Researcher: The target is an SMI1/KNR4 family (SUKH-1) protein from Pseudomonadota, and the binder is a nanobody.

Target sequence: MEYHLTEGQLNGPAEVSAVDGLSTHLGVALPDSYIEFLKKHDGGEGFIRDSYIVFWKAEEIIDFNREYEVETYAPGIFLFASDGGGEGYGFDTEDAALPIVRIPFIGVERKYAISVASDIPDLFARLADRNEWPE

Starting nanobody: EVQLLESGGGEVQPGGSLRLSCAASGFTFRFYLMSWYRQAPGKQREWVSVIGLLGATYYAESVKGRFTISRDNAKNTLYLQMSSLRAEDTAVYYCAKEAGGFPGTGADYWGQGTLVTVKP

The two are predicted to dock like this:
Amino acid sequence: MEYHLTEGQLNGPAEVSAVDGLSTHLGVALPDSYIEFLKKHDGGEGFIRDSYIVFWKAEEIIDFNREYEVETYAPGIFLFASDGGGEGYGFDTEDAALPIVRIPFIGVERKYAISVASDIPDLFARLADRNEWPE
Amino acid sequence: EVQLLESGGGEVQPGGSLRLSCAASGFTFRFYLMSWYRQAPGKQREWVSVIGLLGATYYAESVKGRFTISRDNAKNTLYLQMSSLRAEDTAVYYCAKEAGGFPGTGADYWGQGTLVTVKP
């Protein structure tokens, strides 16, 4: 899958050791679509039409989840990106389908997580359609 | 409490330059989109530019090539370098902390503004 931004830039490939470190930290396999995304792009930022997204580098993700205290307040959510406006995107690892959820950083709790995409390609497609997320 | 304090406005001749600054506090600056907006007398506030968390930039068509947005995450400071200024750039310029991933549709917090006057 080739990923495109209207404005901005995605990085080059993630280091294999950084990707392996994420899987080890989680204790579960990451979604194949996200692994394939990281093999092409170790994060980056930009706009998909009017929607901003920043994808964190594989080596930074564990620290960002720690900084937002996700393990404490929303166990099972694993954040990998942000909208730059107080919401994060993450995988819900308590669902075997590993859907992508959106969750606020202030008052981070599982009950505020909203499923927004099935995988990385679907997330890009939904951001390109300028869909408003349900609250 | 979120605070955004703009400075650097003033009077300038057409074709001149100014550099605006915005000192930010009360939030984790490096985690947020930051924007400049402006409001000319009698007009609605309009979006000017946005800078992403990693430095990607985006501009309103009316200012492309003349204005440069930048940020210093270590100093919690947002900048707007304005060049080739025109009379229509006369406005109060506002620093803004964006909400959601849709810059230009409204911000959470605004500064007090700094006046830029480009003489006729």

Where is the site?

Modeller: It spans target strands carrying Glu45, Phe47 and Tyr52, helical residues including Glu67 and Tyr68, and loops around Glu7, Asp50, Gly84 and Arg130. Every structure and outcome here is predicted, not measured. Numbering runs sequentially along each chain, without an antibody scheme.

Researcher: What do G52K and L53I do in the binder's CDR2 loop?

Modeller: Predicted affinity is far lower, with no reliable pose. Binder Gly52 originally grazes target Glu45 and Tyr52, while the neighbouring Leu53 backbone hydrogen-bonds to both. Lysine may not fit so close to these strands, though the mutations are not separated.

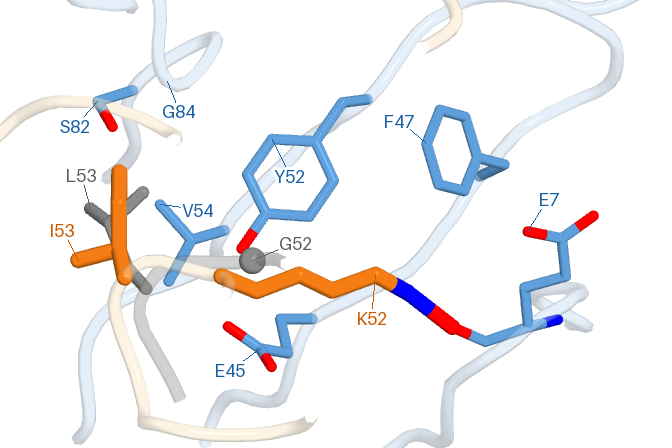
G52K and L53I near target Glu45, Phe47 and Tyr52, with old side chains gray, new ones orange and target residues blue. Throughout, dashed lines are the polar contacts of just the one model drawn; only those that persist from model to model count as bonds in the text.

Researcher: And L53W with F102G in CDR3?

Modeller: This design is a poorer predicted binder. Tryptophan keeps the backbone bonds and rests against target Tyr52, exchanging Gly84 for Val54, Trp56 and Ser82. Glycine replaces phenylalanine's packing against target Asp50 with a backbone hydrogen bond. The new contacts apparently do not repay those lost.

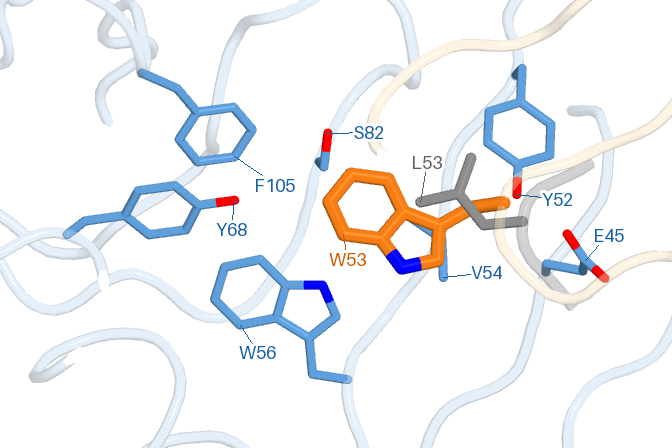
L53W among target Tyr52, Val54, Trp56 and Ser82.

Researcher: What about L54N and Y58L in CDR2?

Modeller: The pair is predicted to be harmless, without a gain, so the start remains the parent sequence. Asparagine holds target Glu45 but gives up Gly44 and Val54. Leucine, like tyrosine, lies against target Glu7 and Phe47, although binder Pro103 loses its contact with that ring.

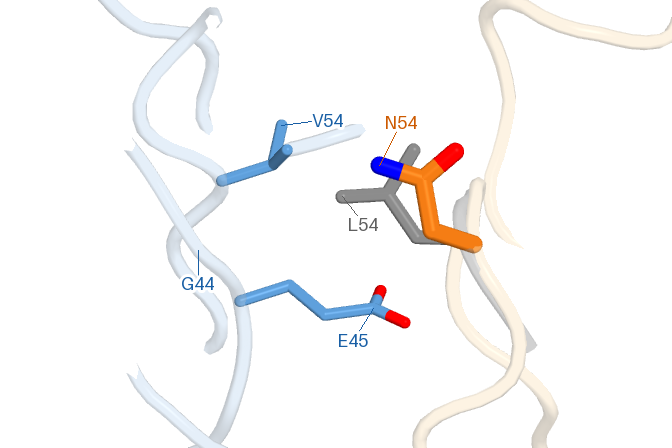
L54N beside target Gly44, Glu45 and Val54.

Researcher: How do F31R in CDR1 and F102L fare?

Modeller: The modelled interface improves, and this becomes the parent sequence. Where phenylalanine only packed, arginine forms a salt bridge with target Glu67 and a hydrogen bond to Tyr68, while binder Arg30 loses its own bridge to that glutamate. Leucine keeps target Asp50 and adds Ser51 and Arg130. Either better polar pairing or broader packing could explain the gain.

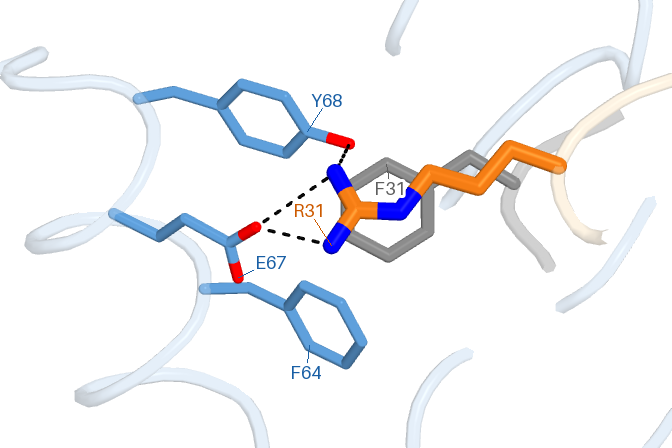
F31R beside target Phe64, Glu67 and Tyr68.

Researcher: From that parent, what follows from L53I and L102I?

Modeller: Predicted affinity is essentially unchanged, and neither is kept. Binder Ile53 retains the backbone bonds but stops packing against target Tyr52, and binder Ile102 touches only target Asp50. That lost packing seems dispensable here, which makes G52K the likelier cause of the earlier loss with L53I.

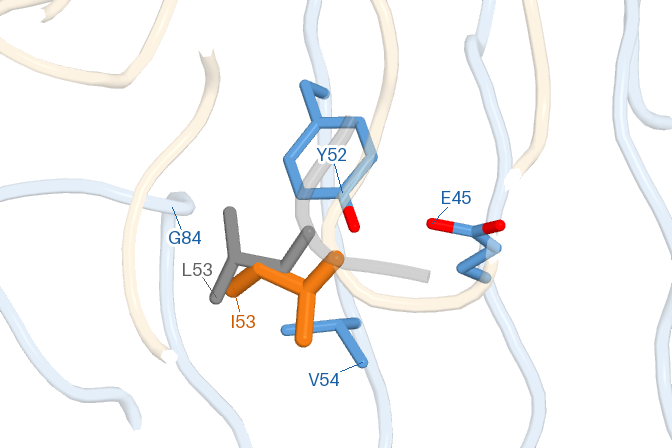
L53I near target Glu45, Tyr52, Val54 and Gly84.

Researcher: And L53G with G100D in CDR3?

Modeller: They are predicted to destabilize the complex greatly, leaving its arrangement uncertain. Glycine removes the leucine resting on target Tyr52 and may loosen a hydrogen-bonded backbone. Binder Gly100 lies near target Asp83, so aspartate there could meet charge repulsion.

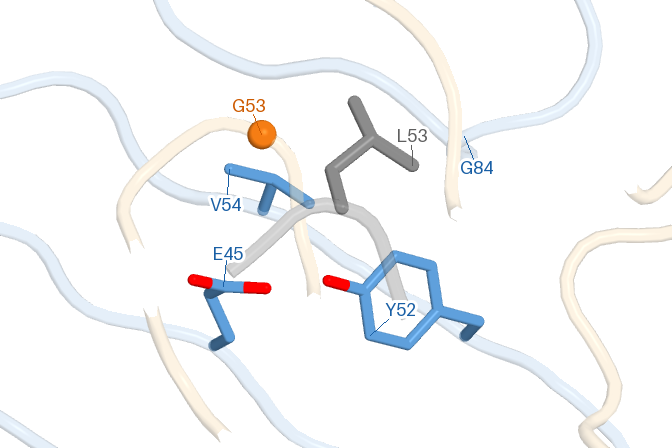
L53G near target Glu45, Tyr52, Val54 and Gly84.

Researcher: What do R31Y and L33F do in CDR1?

Modeller: The design is a far poorer predicted binder and cannot be placed reliably. Tyrosine lacks the charge for a bridge to target Glu67. Binder Leu33 fits against target Tyr52 and Gly84, pairing backbones with the latter, and a bulkier ring might force them apart.

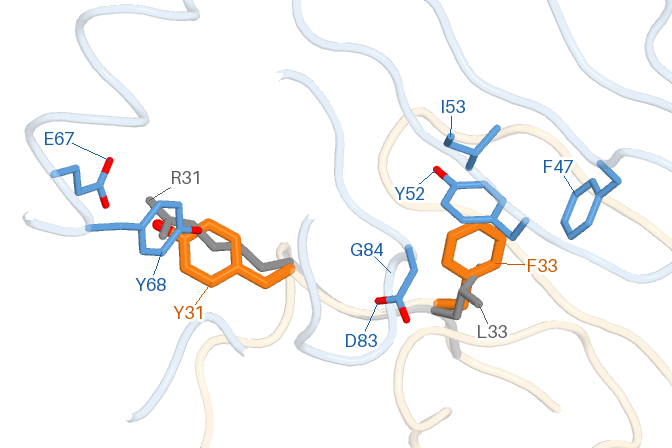
R31Y and L33F overlaid on the parent pose, near target Tyr52, Glu67, Tyr68 and Gly84.

Researcher: How about T57F in CDR2 with G100P?

Modeller: The modelled interface deteriorates sharply. Phenylalanine, like threonine, hardly reaches target Glu7 and Phe47. Proline gains packing against target Gly85 and Glu87, but binder Gly101 loses its backbone bond to target Tyr52, and binder Pro103 leaves target Phe47. Proline's restricted backbone may reshape CDR3.

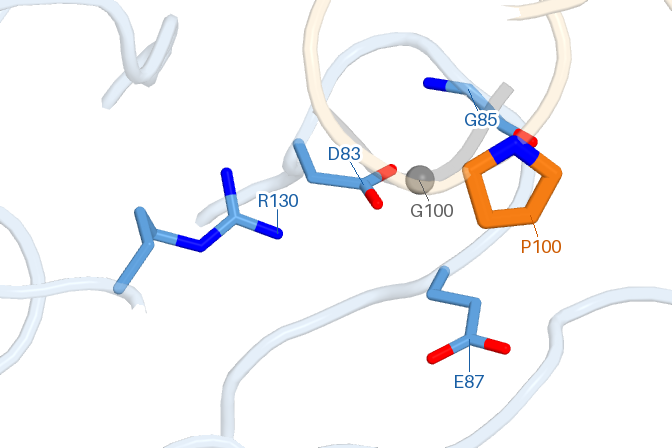
G100P near target Asp83, Gly85 and Glu87.

Researcher: And G100R with G101L?

Modeller: Together they are predicted to be very harmful, and no dependable pose emerges. In the parent, binder Gly100 skims target Asp83 and Gly85, while binder Gly101 bonds through its backbone to target Tyr52 and Arg130. Large side chains may obstruct that approach, even with arginine near an acid.

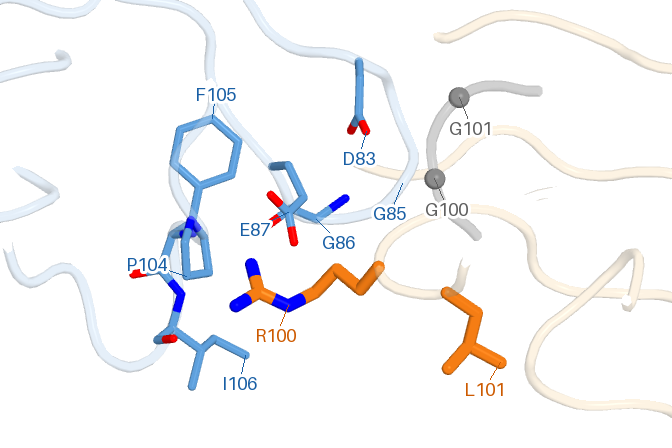
G100R and G101L overlaid on the parent pose, near target Asp83, Gly85 and Glu87.

Researcher: What happens with Y32D in CDR1 and G101R?

Modeller: Predicted affinity is much lower, with the placement unresolved. Aspartate removes the ring covering target Gly85, and arginine brings bulk and positive charge near target Arg130. Either could be responsible.

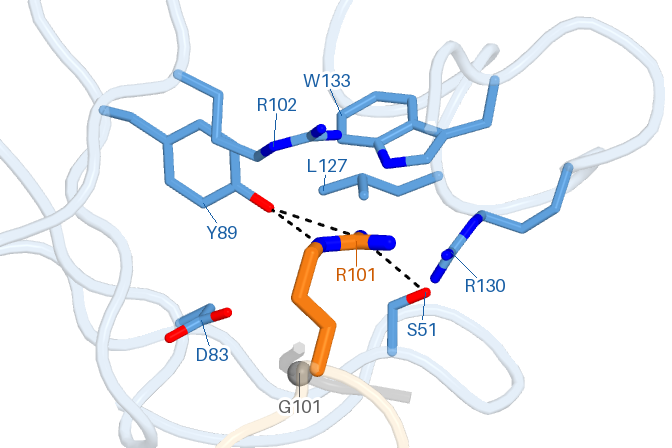
G101R near target Ser51, Asp83 and Arg130.

Researcher: What about L54G with A99L in CDR3?

Modeller: These are predicted to destabilize the complex severely, giving no trustworthy pose. Binder Leu54 packs against target Glu45 and Val54 with a side chain that glycine lacks. Binder Ala99 just brushes target Gly85, where leucine may not have room.

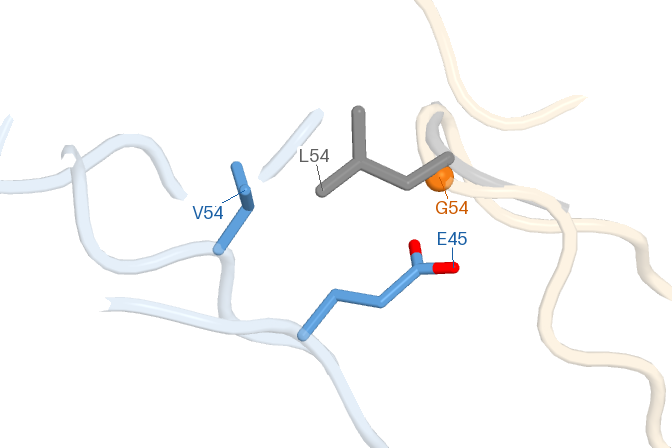
L54G overlaid on the parent pose, beside target Glu45 and Val54.

Researcher: And Y32N with L33I?

Modeller: This is a much poorer predicted binder, with no settled pose. Asparagine offers target Gly85 less surface than a ring does. Isoleucine branches close to the main chain and might disturb the backbone bond to target Gly84.

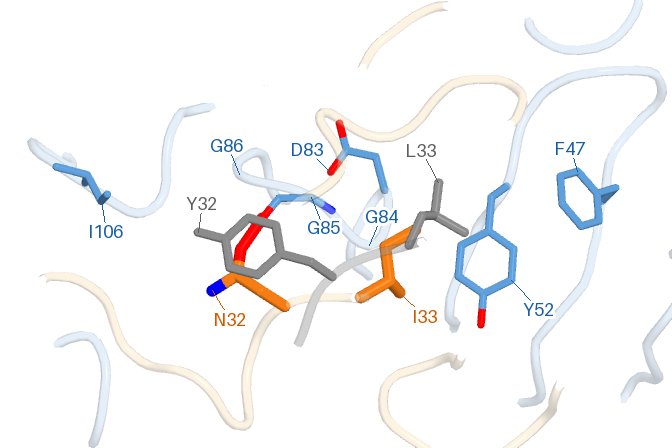
Y32N and L33I near target Tyr52, Gly84 and Gly85.

Researcher: How do Y32H and G52L fare?

Modeller: They are predicted to be very harmful, and the new contacts cannot be assigned. Histidine puts a smaller, more polar ring by target Gly85. Leucine, like lysine earlier, may crowd the space where binder Gly52 approaches target Glu45 and Tyr52.

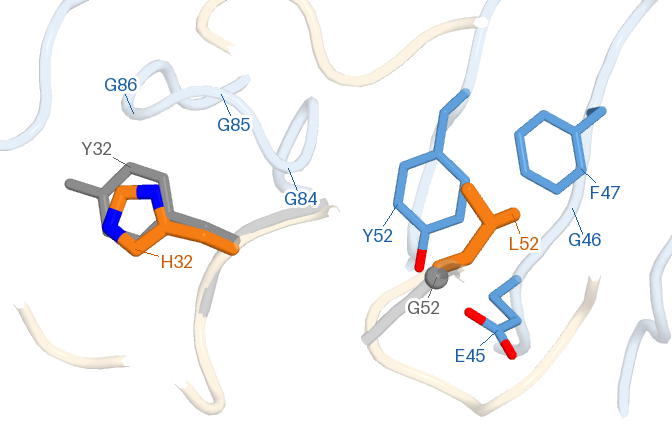
Y32H and G52L overlaid on the parent pose, near target Glu45, Tyr52 and Gly85.

Researcher: What do R31F and L54N give?

Modeller: Far lower predicted affinity. Phenylalanine packs against target Phe64, Glu67 and Tyr68 without arginine's polar bonds, and asparagine loses target Val54. Binder Arg30 regains its salt bridge and binder Tyr58 bonds to the target Glu7 backbone, evidently without compensating. L54N was tolerated before, so suspicion falls on R31F, though the background differs.

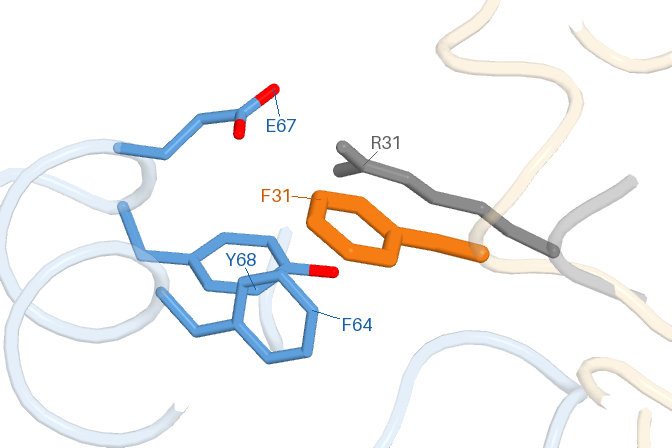
R31F beside target Phe64, Glu67 and Tyr68.

Researcher: And G101Y with L102S?

Modeller: The modelled interface deteriorates. Tyrosine leans on target Arg130 but loses glycine's backbone bonds to it and to target Tyr52. Serine adds hydrogen bonds to target Asp50 while giving up Ser51 and Arg130. Elsewhere, binder Arg31 gains packing with target Tyr68, and binder Leu33 loses it with target Gly84. The lost backbone bonds plausibly outweigh the additions.

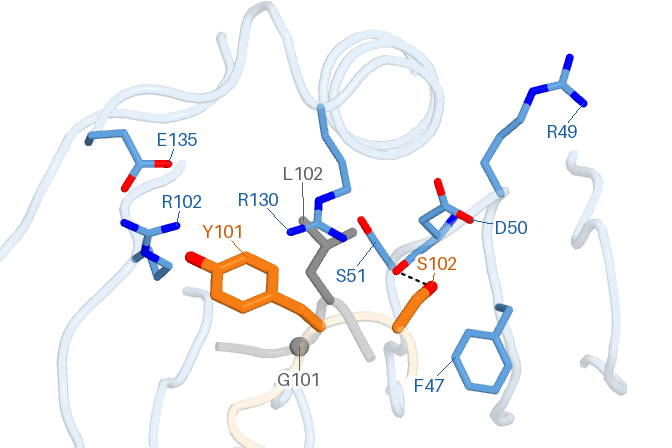
G101Y and L102S near target Asp50, Ser51 and Arg130.

Researcher: What about Y32F and Y58R?

Modeller: Predicted affinity is higher, and both enter the parent sequence. Phenylalanine still covers target Gly85, suggesting the hydroxyl is unnecessary. Binder Tyr58 only packed against target Thr6, Glu7 and Phe47. Arginine stays against target Phe47, forms a salt bridge with Glu7, and hydrogen-bonds to Thr6 and the Arg49 backbone. Its long stem and charged tip seem to suit this mixed patch, though neither mutation is tested alone.

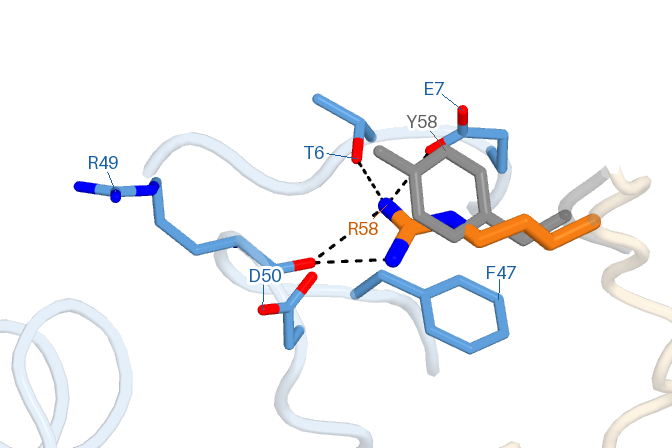
Y58R among target Thr6, Glu7, Phe47 and Arg49.

Researcher: From that parent, what do L54N and R58Y do?

Modeller: They are predicted to destabilize the complex greatly, with no credible pose. Tyrosine cannot form the salt bridge to target Glu7, and asparagine may surrender leucine's packing against target Gly44 and Val54. L54N now accompanies two large losses, so its earlier tolerance may depend on context.

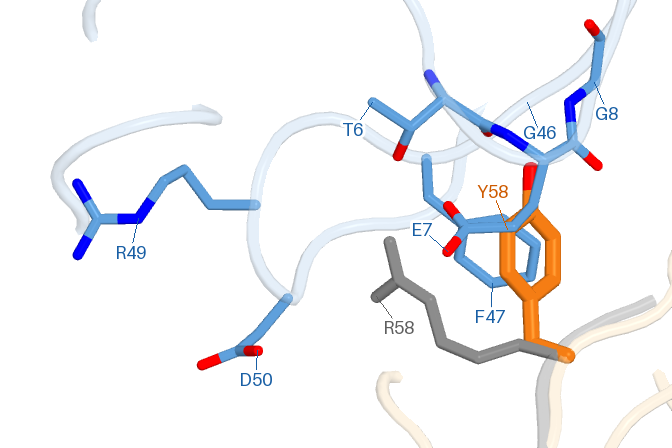
R58Y overlaid on the parent pose, near target Thr6, Glu7, Phe47 and Arg49.

Researcher: Which design ranks highest overall?

Modeller: The one carrying F31R, Y32F, Y58R and F102L. It is a far better predicted binder than the start, with a confidently modelled interface.

Its sequence is: EVQLLESGGGEVQPGGSLRLSCAASGFTFRRFLMSWYRQAPGKQREWVSVIGLLGATRYAESVKGRFTISRDNAKNTLYLQMSSLRAEDTAVYYCAKEAGGLPGTGADYWGQGTLVTVKP

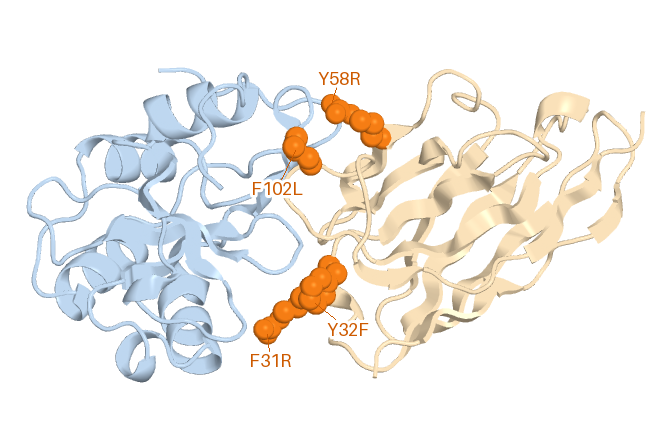
The whole final complex, with the target pale blue, the binder pale orange and side chains that differ from the start as orange spheres.

Researcher: What does this target want from a binder?

Modeller: The predictions favor arginines at binder positions 31 and 58, facing target Glu67 and Glu7. They favor binder Phe32 and Leu33 against the target's glycine-rich loop, and binder Val50 and Pro103 against target Phe47. Leucine suits binder positions 53, 54 and 102, with isoleucine tolerated at 53 and 102.

Backbone hydrogen bonds carry much of the modelled interface: binder residues 53 to 56 engage target Glu45, binder Ala99 meets target Gly86, and binder Gly101 meets target Tyr52 and Asp83. The predictions favor keeping binder Gly52, Ala99, Gly100 and Gly101 small, and avoiding proline at 100, glycine at 53 or 54, and small polar residues at 32. Because the mutations come in pairs, each of these preferences remains an inference.